# Mutating an antibody Fv against a phage protein from Eubacteriales

The target, a phage protein from Eubacteriales: MADNCIVCGKSLSISQYSGDGKYKSCPSCSQNNGKEHVYYEYPEHFGTTQKRASAKRPEGPQSHCESCRFDRGTYPKETLCREINK

The starting Fv, numbered sequentially along each chain: VH: QVQLVQSGAEVKKPGSSVKVSCKASGGSISRRPQGWVRQAPGQGLEWVGSVIAVFGQTNYARKFQGRVTITADKSSNIAYMELTSLRFEDTAVYYCARGVLWSSDDSGLFTVGFFYVWGQGTTVTVSS VL: QSALTQPPSASGSPGQSVTISCTGTYNDVDYLDFVSWYQQHAGKVPKLMIFEDDYRASGVPDRFSGSKSGNTASLTVSGLQAEDEADYYCSSGNGKTGLVVFGGGTKLTVL

Nothing here rests on measurement; every structure and every effect on binding was predicted by computation.

## Heavy-chain R32N, V54P and G108E

All told, this variant was predicted to bind about as well as the starting design. Its mutations spanned the heavy-chain loops, removing a positive charge from CDR-H1, placing a proline in CDR-H2 and adding a negative charge to CDR-H3. Neither design could be placed reliably on the target, so there were no contacts to interpret. The starting design was retained.

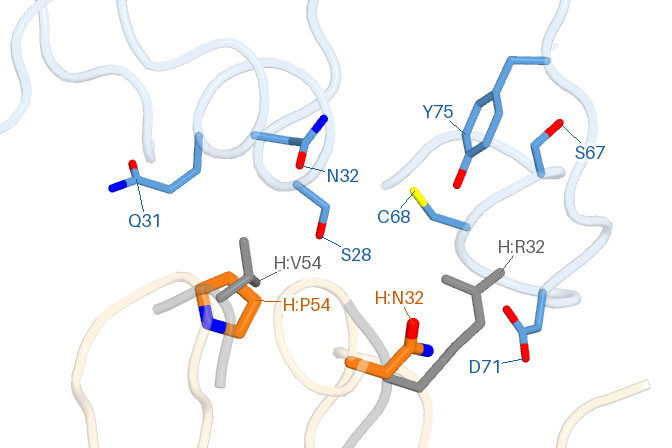
Heavy-chain R32N and V54P with target S28, Q31, N32 and D71, showing old side chains in gray, new ones in orange and target residues in blue. Each close-up shows one of several predicted models, with close polar atoms joined by dashes; the description keeps to bonds found in a majority of the models.

## Heavy-chain V100S, L101I and Y116R

The modeled complex suggested that these CDR-H3 mutations greatly tightened binding, and the variant became the best design so far. The Fv now had a defined position on the target. Heavy-chain S100 lay against target R69 and hydrogen-bonded to its backbone, while heavy-chain I101 rested on target H64 and C68.

Heavy-chain R116 lay along target D71, forming a salt bridge with its side chain and a hydrogen bond to its backbone. Tyrosine could not have supplied that charge pairing, which made Y116R a plausible contributor, although no mutation was tested alone.

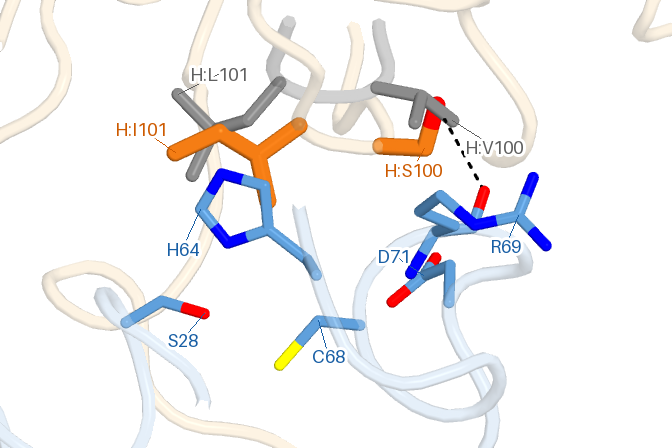
Heavy-chain L101I and V100S with target H64, C68, R69 and D71.

## Heavy-chain S100K, G108A and V117A

This variant was expected to lose much of its affinity and was discarded. Its position on the target became uncertain. Heavy-chain G108 and V117 had only grazed target I14 and D71, respectively, whereas heavy-chain S100 had sat directly against target R69. A long, positive lysine may have been crowded or repelled beside that arginine, but the alanines could also have altered the loop.

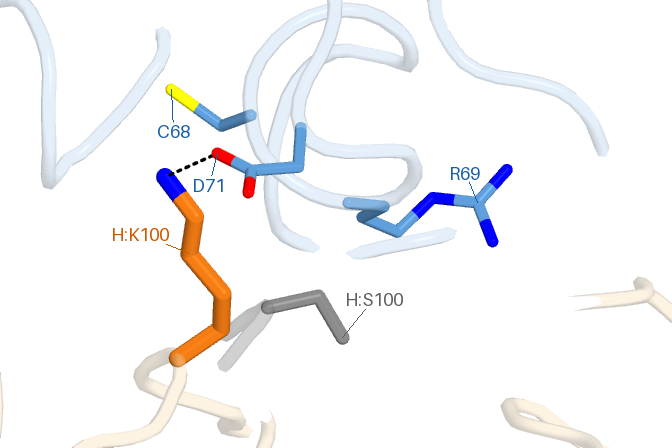
Heavy-chain S100K with target C68, R69 and D71.

## Heavy-chain W102Y

Against the best design so far, W102Y lost on predicted affinity, and tryptophan stayed. In CDR-H3, heavy-chain W102 had leaned on target R52 and hydrogen-bonded to target Q62. Tyrosine made only glancing contact with target R52, Q62 and H64.

The neighboring heavy-chain serines gained hydrogen bonds, but heavy-chain D105 lost its backbone bond to target R52, and light-chain F34 lost its packing against target K51. The larger indole ring probably filled this site better and helped position the surrounding residues.

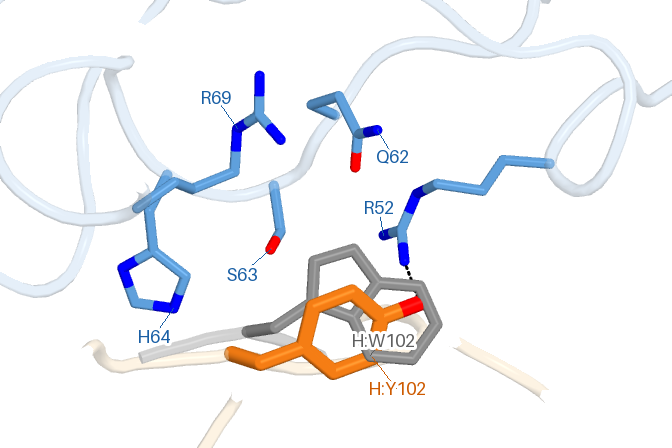
Heavy-chain W102Y with target R52, Q62 and H64.

## Heavy-chain S30N

Variant S30N was classed as roughly preserving computed affinity and was not adopted. The CDR-H1 serine had made no persistent contact, and asparagine merely brushed target N32. This exchange of small polar residues apparently lay too near the rim of the interface to matter.

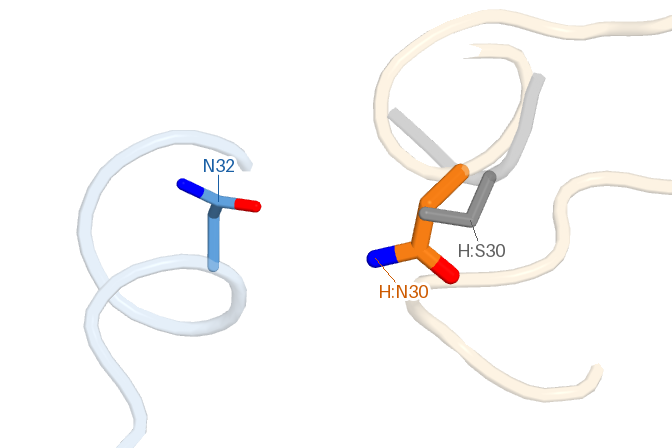
Heavy-chain S30N with target N32.

## Heavy-chain I101L, F114L and R116Y

Overall, this variant was predicted to bind far more weakly and was dropped. Previously, heavy-chain I101 had contacted target H64 and C68, heavy-chain F114 had covered target R69 and F70, and heavy-chain R116 had paired with target D71. Afterward, no dependable binding geometry remained. Losing the salt bridge and an aromatic surface from CDR-H3 offered a reasonable explanation, though the individual costs could not be separated.

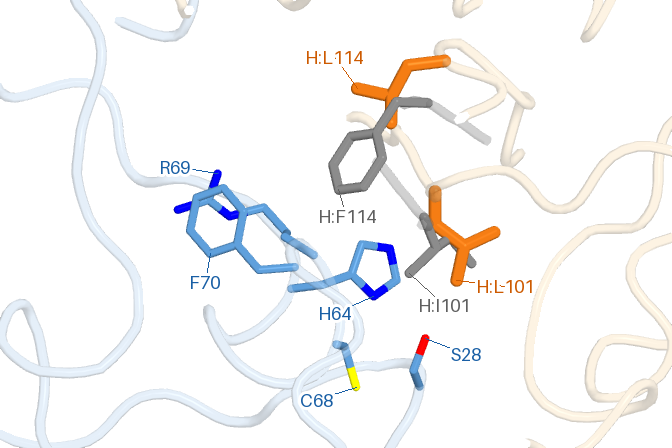
Heavy-chain I101L and F114L with target H64, C68, R69 and F70.

## Heavy-chain W102Y with light-chain D53E and Y55K

The modeled complex pointed to looser binding, so the best design so far stood. Heavy-chain Y102 settled against target Q62 and R69 without tryptophan's hydrogen bond. In CDR-L2, light-chain D53 had skimmed target K51 and light-chain Y55 had lain against target F70; neither replacement kept a steady contact.

Heavy-chain R31 found new packing, but it and heavy-chain R32 lost hydrogen bonds to target Y75. Since W102Y had been unfavorable alone, the effect of the light-chain mutations remained unclear.

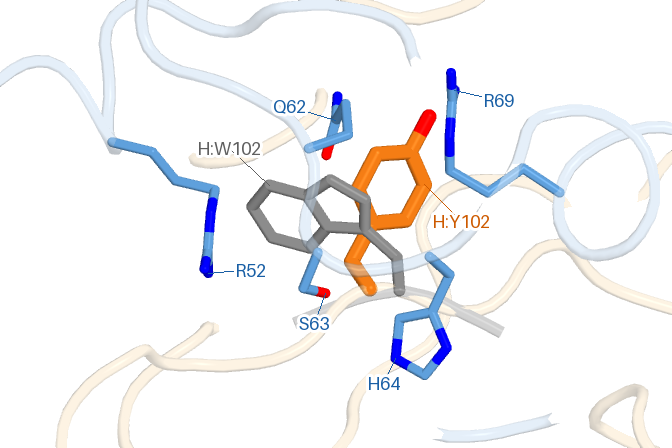
Heavy-chain W102Y with target R52, Q62 and R69.

## Heavy-chain S103R, D106W and R116P

This variant was expected to suffer a large loss of affinity and was set aside. It could no longer be positioned with confidence. The backbone of heavy-chain S103 had hydrogen-bonded to target R52 and S63, while heavy-chain D106 and R116 had formed salt bridges with target R52 and D71, respectively.

The mutations removed those charged partners and introduced an arginine at a site that had faced target R52. Poorer charge matching was a likely cause, perhaps compounded by proline restricting the CDR-H3 backbone.

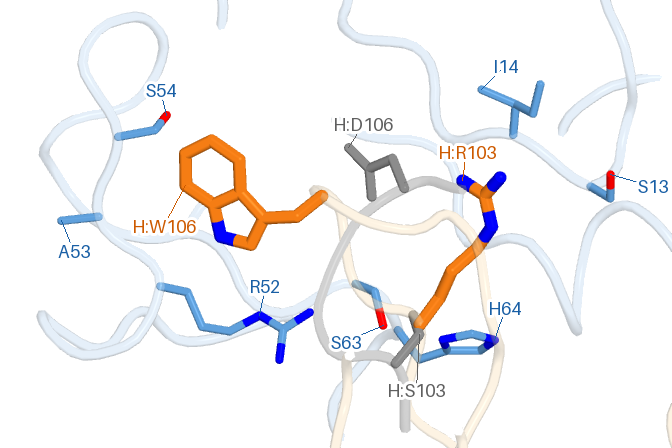
Heavy-chain S103R and D106W with target I14, R52, S63 and H64.

## Heavy-chain R98K and S104D with light-chain F51R

Compared with the best design so far, this variant fell short on predicted affinity and was not kept. In CDR-H3, heavy-chain K98 preserved the salt bridge to target D71 but lacked arginine's packing, and heavy-chain D104 remained as peripheral as the serine it replaced.

In the framework, light-chain R51 still contacted target F70, as phenylalanine had, but brought a positive charge close to target R69. That repulsion, with lost hydrogen bonds to target Q62, R69 and R72, may have outweighed new packing by heavy-chain R31.

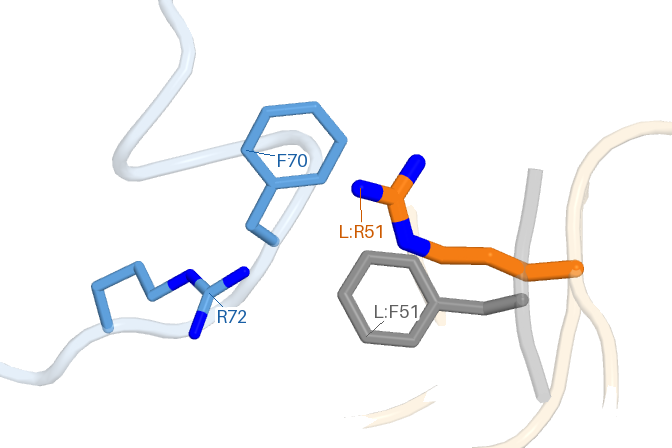
Light-chain F51R with target F70 and R72.

## Heavy-chain S104T, D106N and G108D

The prediction marked this variant as strongly affinity-lowering, and it was rejected. Heavy-chain T104 gained a backbone hydrogen bond to target S63, but neutral heavy-chain N106 gave up the salt bridge with target R52. Heavy-chain D108 only grazed target S13 and I14.

Other CDR-H3 contacts shifted: heavy-chain D105 traded target R52 for Y17 and K24, and heavy-chain I101 lost its packing against target C68. Moving a charge and replacing a flexible glycine may together have reshaped the loop.

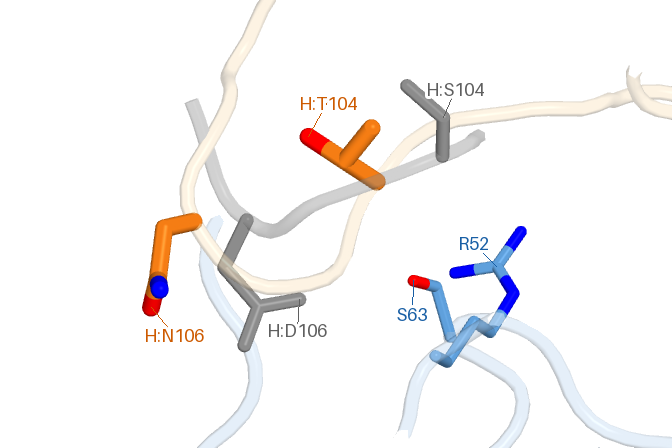
Heavy-chain S104T and D106N with target R52 and S63.

## Light-chain D33Y

On balance, the D33Y variant was predicted to bind more weakly, and aspartate was retained. This CDR-L1 residue had been in marginal contact with target K51. Tyrosine gained a hydrogen bond to that lysine through its own backbone, while heavy-chain R116 lost its packing against target D71. The contacts did not clearly explain the result, although removing a negative charge near a lysine may have contributed.

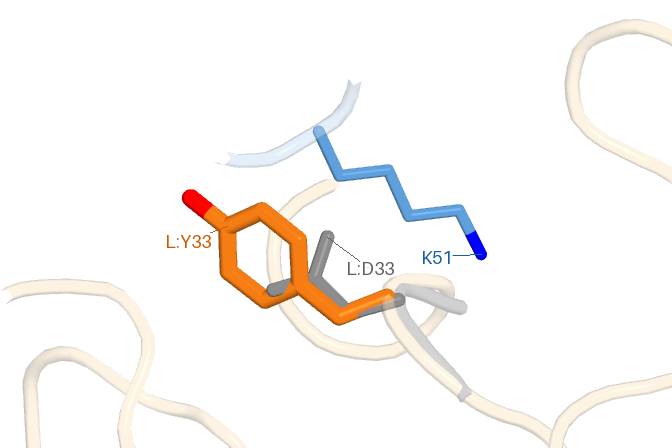
Light-chain D33Y with target K51.

## Heavy-chain R32N and I101L with light-chain E52D

Modeling suggested that this combination loosened binding greatly, and it was abandoned. Heavy-chain R32 had hydrogen-bonded to target Y75 and the backbones of target S67 and R72, lain against target C68 and D71, and formed a salt bridge with the latter. Asparagine scarcely reached this patch.

Heavy-chain L101 kept contact with target H64 but not C68. In CDR-L2, light-chain D52 preserved the salt bridge to target R69 and added a hydrogen bond to target Q62. Elsewhere, heavy-chain F55, S100 and W102 lost interactions. Such scattered changes could not be assigned to any one mutation.

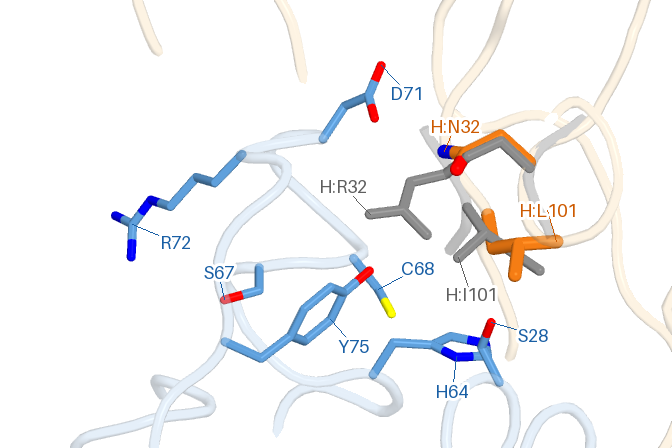
Heavy-chain R32N and I101L with target H64, C68, D71 and Y75.

## Heavy-chain V54I, S100V and I101T

This variant was expected to gain affinity and became the best design so far. In CDR-H2, heavy-chain V54 had contacted target Q31 and N32; the larger isoleucine met target S28 and Q31 and made a backbone hydrogen bond to Q31. Heavy-chain V100, the starting residue restored, gave up serine's hydrogen bond but fitted against target R69 and D71. Heavy-chain T101 held on to target H64 but not C68.

Elsewhere, CDR-H3 exchanged polar contacts with target R52 and Q62 for others with target H64 and K24. A better overall fit may have accounted for the gain. The reversion also showed that heavy-chain S100 was dispensable in this setting.

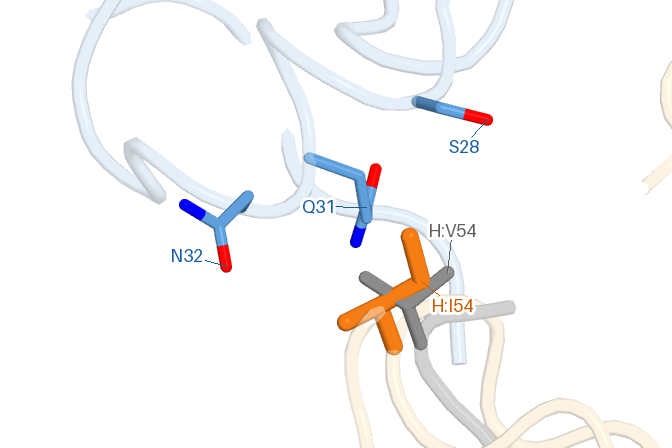
Heavy-chain V54I with target S28, Q31 and N32.

## Heavy-chain R98K, F110P and V117F

Against the best design so far, this variant lost heavily on computed affinity and was discarded. Heavy-chain K98 this time failed to retain arginine's salt bridge to target D71. Heavy-chain F110 had rested on target S13 and H64, whereas proline made no lasting contact. Heavy-chain F117, like valine, only brushed target D71.

Heavy-chain F55 gained packing against target H64, but this apparently could not compensate for losing both a charged and an aromatic contact from CDR-H3.

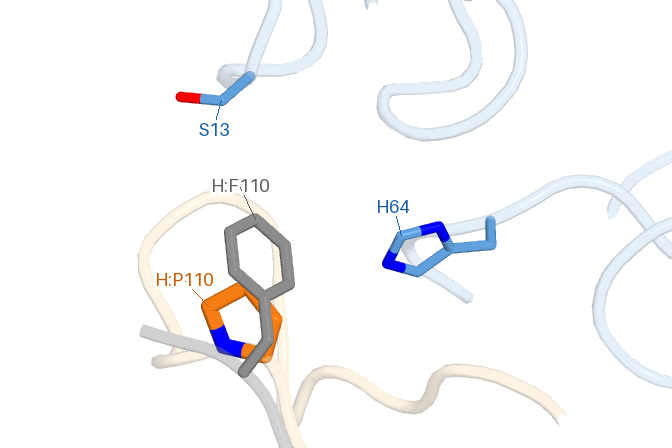
Heavy-chain F110P with target S13 and H64.

## Heavy-chain R32N

Variant R32N was predicted to be affinity-enhancing and became the best design so far. Arginine's broad network with target S67, C68, D71, R72 and Y75 shrank to a hydrogen bond from asparagine to target D71. Elsewhere, heavy-chain W102 regained its hydrogen bond to target Q62, heavy-chain S103 gained one to target R52, and heavy-chain I54 shifted from target S28 to N32. Heavy-chain R98 and V100 lost some packing.

The local contacts did not explain the gain; the shorter side chain may have let other loops seat better. The same mutation had appeared in a neutral combination and a strongly unfavorable one, so the fate of a group was a poor guide to this member.

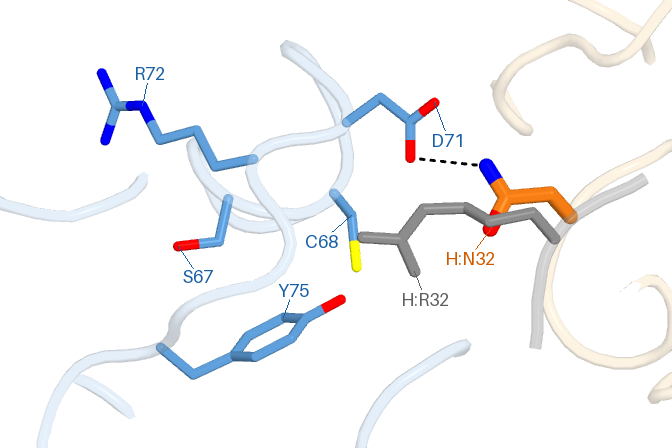
Heavy-chain R32N with target S67, C68, D71, R72 and Y75.

## Light-chain D53V

All told, the D53V variant was predicted to bind far more weakly, and aspartate stayed. In the best design so far, light-chain D53 formed a salt bridge from CDR-L2 to target K51. Nonpolar valine made no stable contact, and CDR-H3 lost hydrogen bonds to target Q62 and R52 while gaining a salt bridge to target K24. Because the mutation was made alone, it suggested that this aspartate both matched the lysine's charge and steadied the adjoining interface.

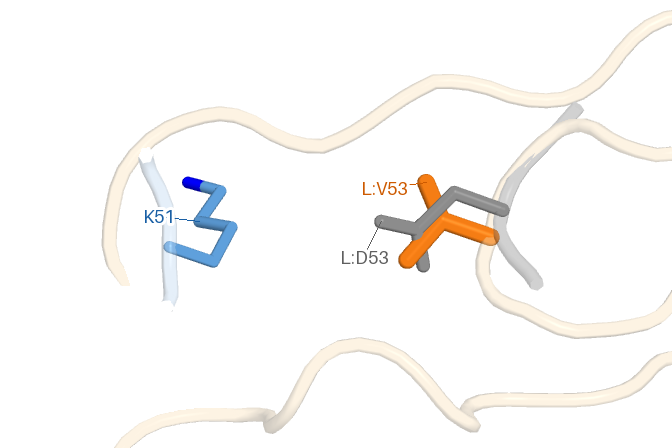
Light-chain D53V with target K51.

## The resulting design and the target's preferences

The best design overall carried heavy-chain R32N, V54I, L101T and Y116R, with the light chain unchanged. It had a confidently modeled interface and was predicted to bind far better than the starting Fv.

Its sequence: VH: QVQLVQSGAEVKKPGSSVKVSCKASGGSISRNPQGWVRQAPGQGLEWVGSVIAIFGQTNYARKFQGRVTITADKSSNIAYMELTSLRFEDTAVYYCARGVTWSSDDSGLFTVGFFRVWGQGTTVTVSS VL: QSALTQPPSASGSPGQSVTISCTGTYNDVDYLDFVSWYQQHAGKVPKLMIFEDDYRASGVPDRFSGSKSGNTASLTVSGLQAEDEADYYCSSGNGKTGLVVFGGGTKLTVL

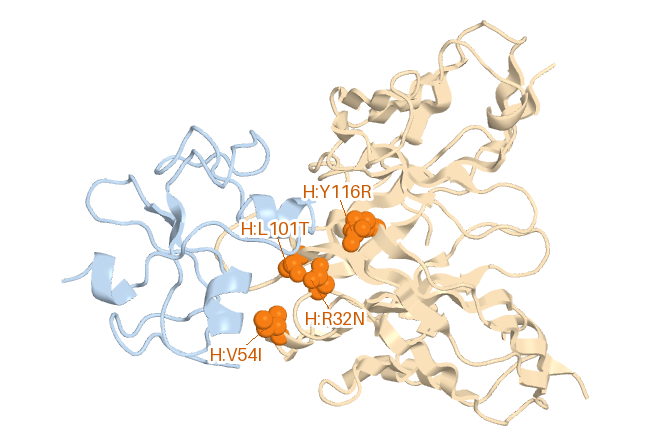
The whole final complex, with the target in pale blue, the binder in pale orange and the side chains that differ from the start as orange spheres.

The predictions favored a binder that matched the target's charges patch by patch. Target D71 was met by arginines at heavy-chain 98 and 116 and a hydrogen-bonding asparagine at heavy-chain 32. The basic target residues K51, R52 and R69 were met by light-chain D53, heavy-chain D106 and light-chain E52, respectively. Of these charge pairs, only the one at light-chain 53 was tested in isolation.

They also favored large aromatic side chains, most clearly tryptophan at heavy-chain 102 beside target K51, R52 and Q62. Heavy-chain F55 and F110 covered the surface around target S13 and P27, light-chain F34 met target T49, K51 and Q62, and light-chain F51 and Y55 lay against target F70. Compact, branched residues suited heavy-chain 54, 100 and 101 as a group, and serine at heavy-chain 103 supplied hydrogen bonds to target R52 and S63.

The predictions argued against removing the light-chain aspartates near target K51 or replacing heavy-chain W102 with tyrosine. Less directly, through combined mutations, they disfavored adding positive charge near target R52 or R69, placing proline at heavy-chain 110 or 116, and giving up the CDR-H3 arginines that held target D71.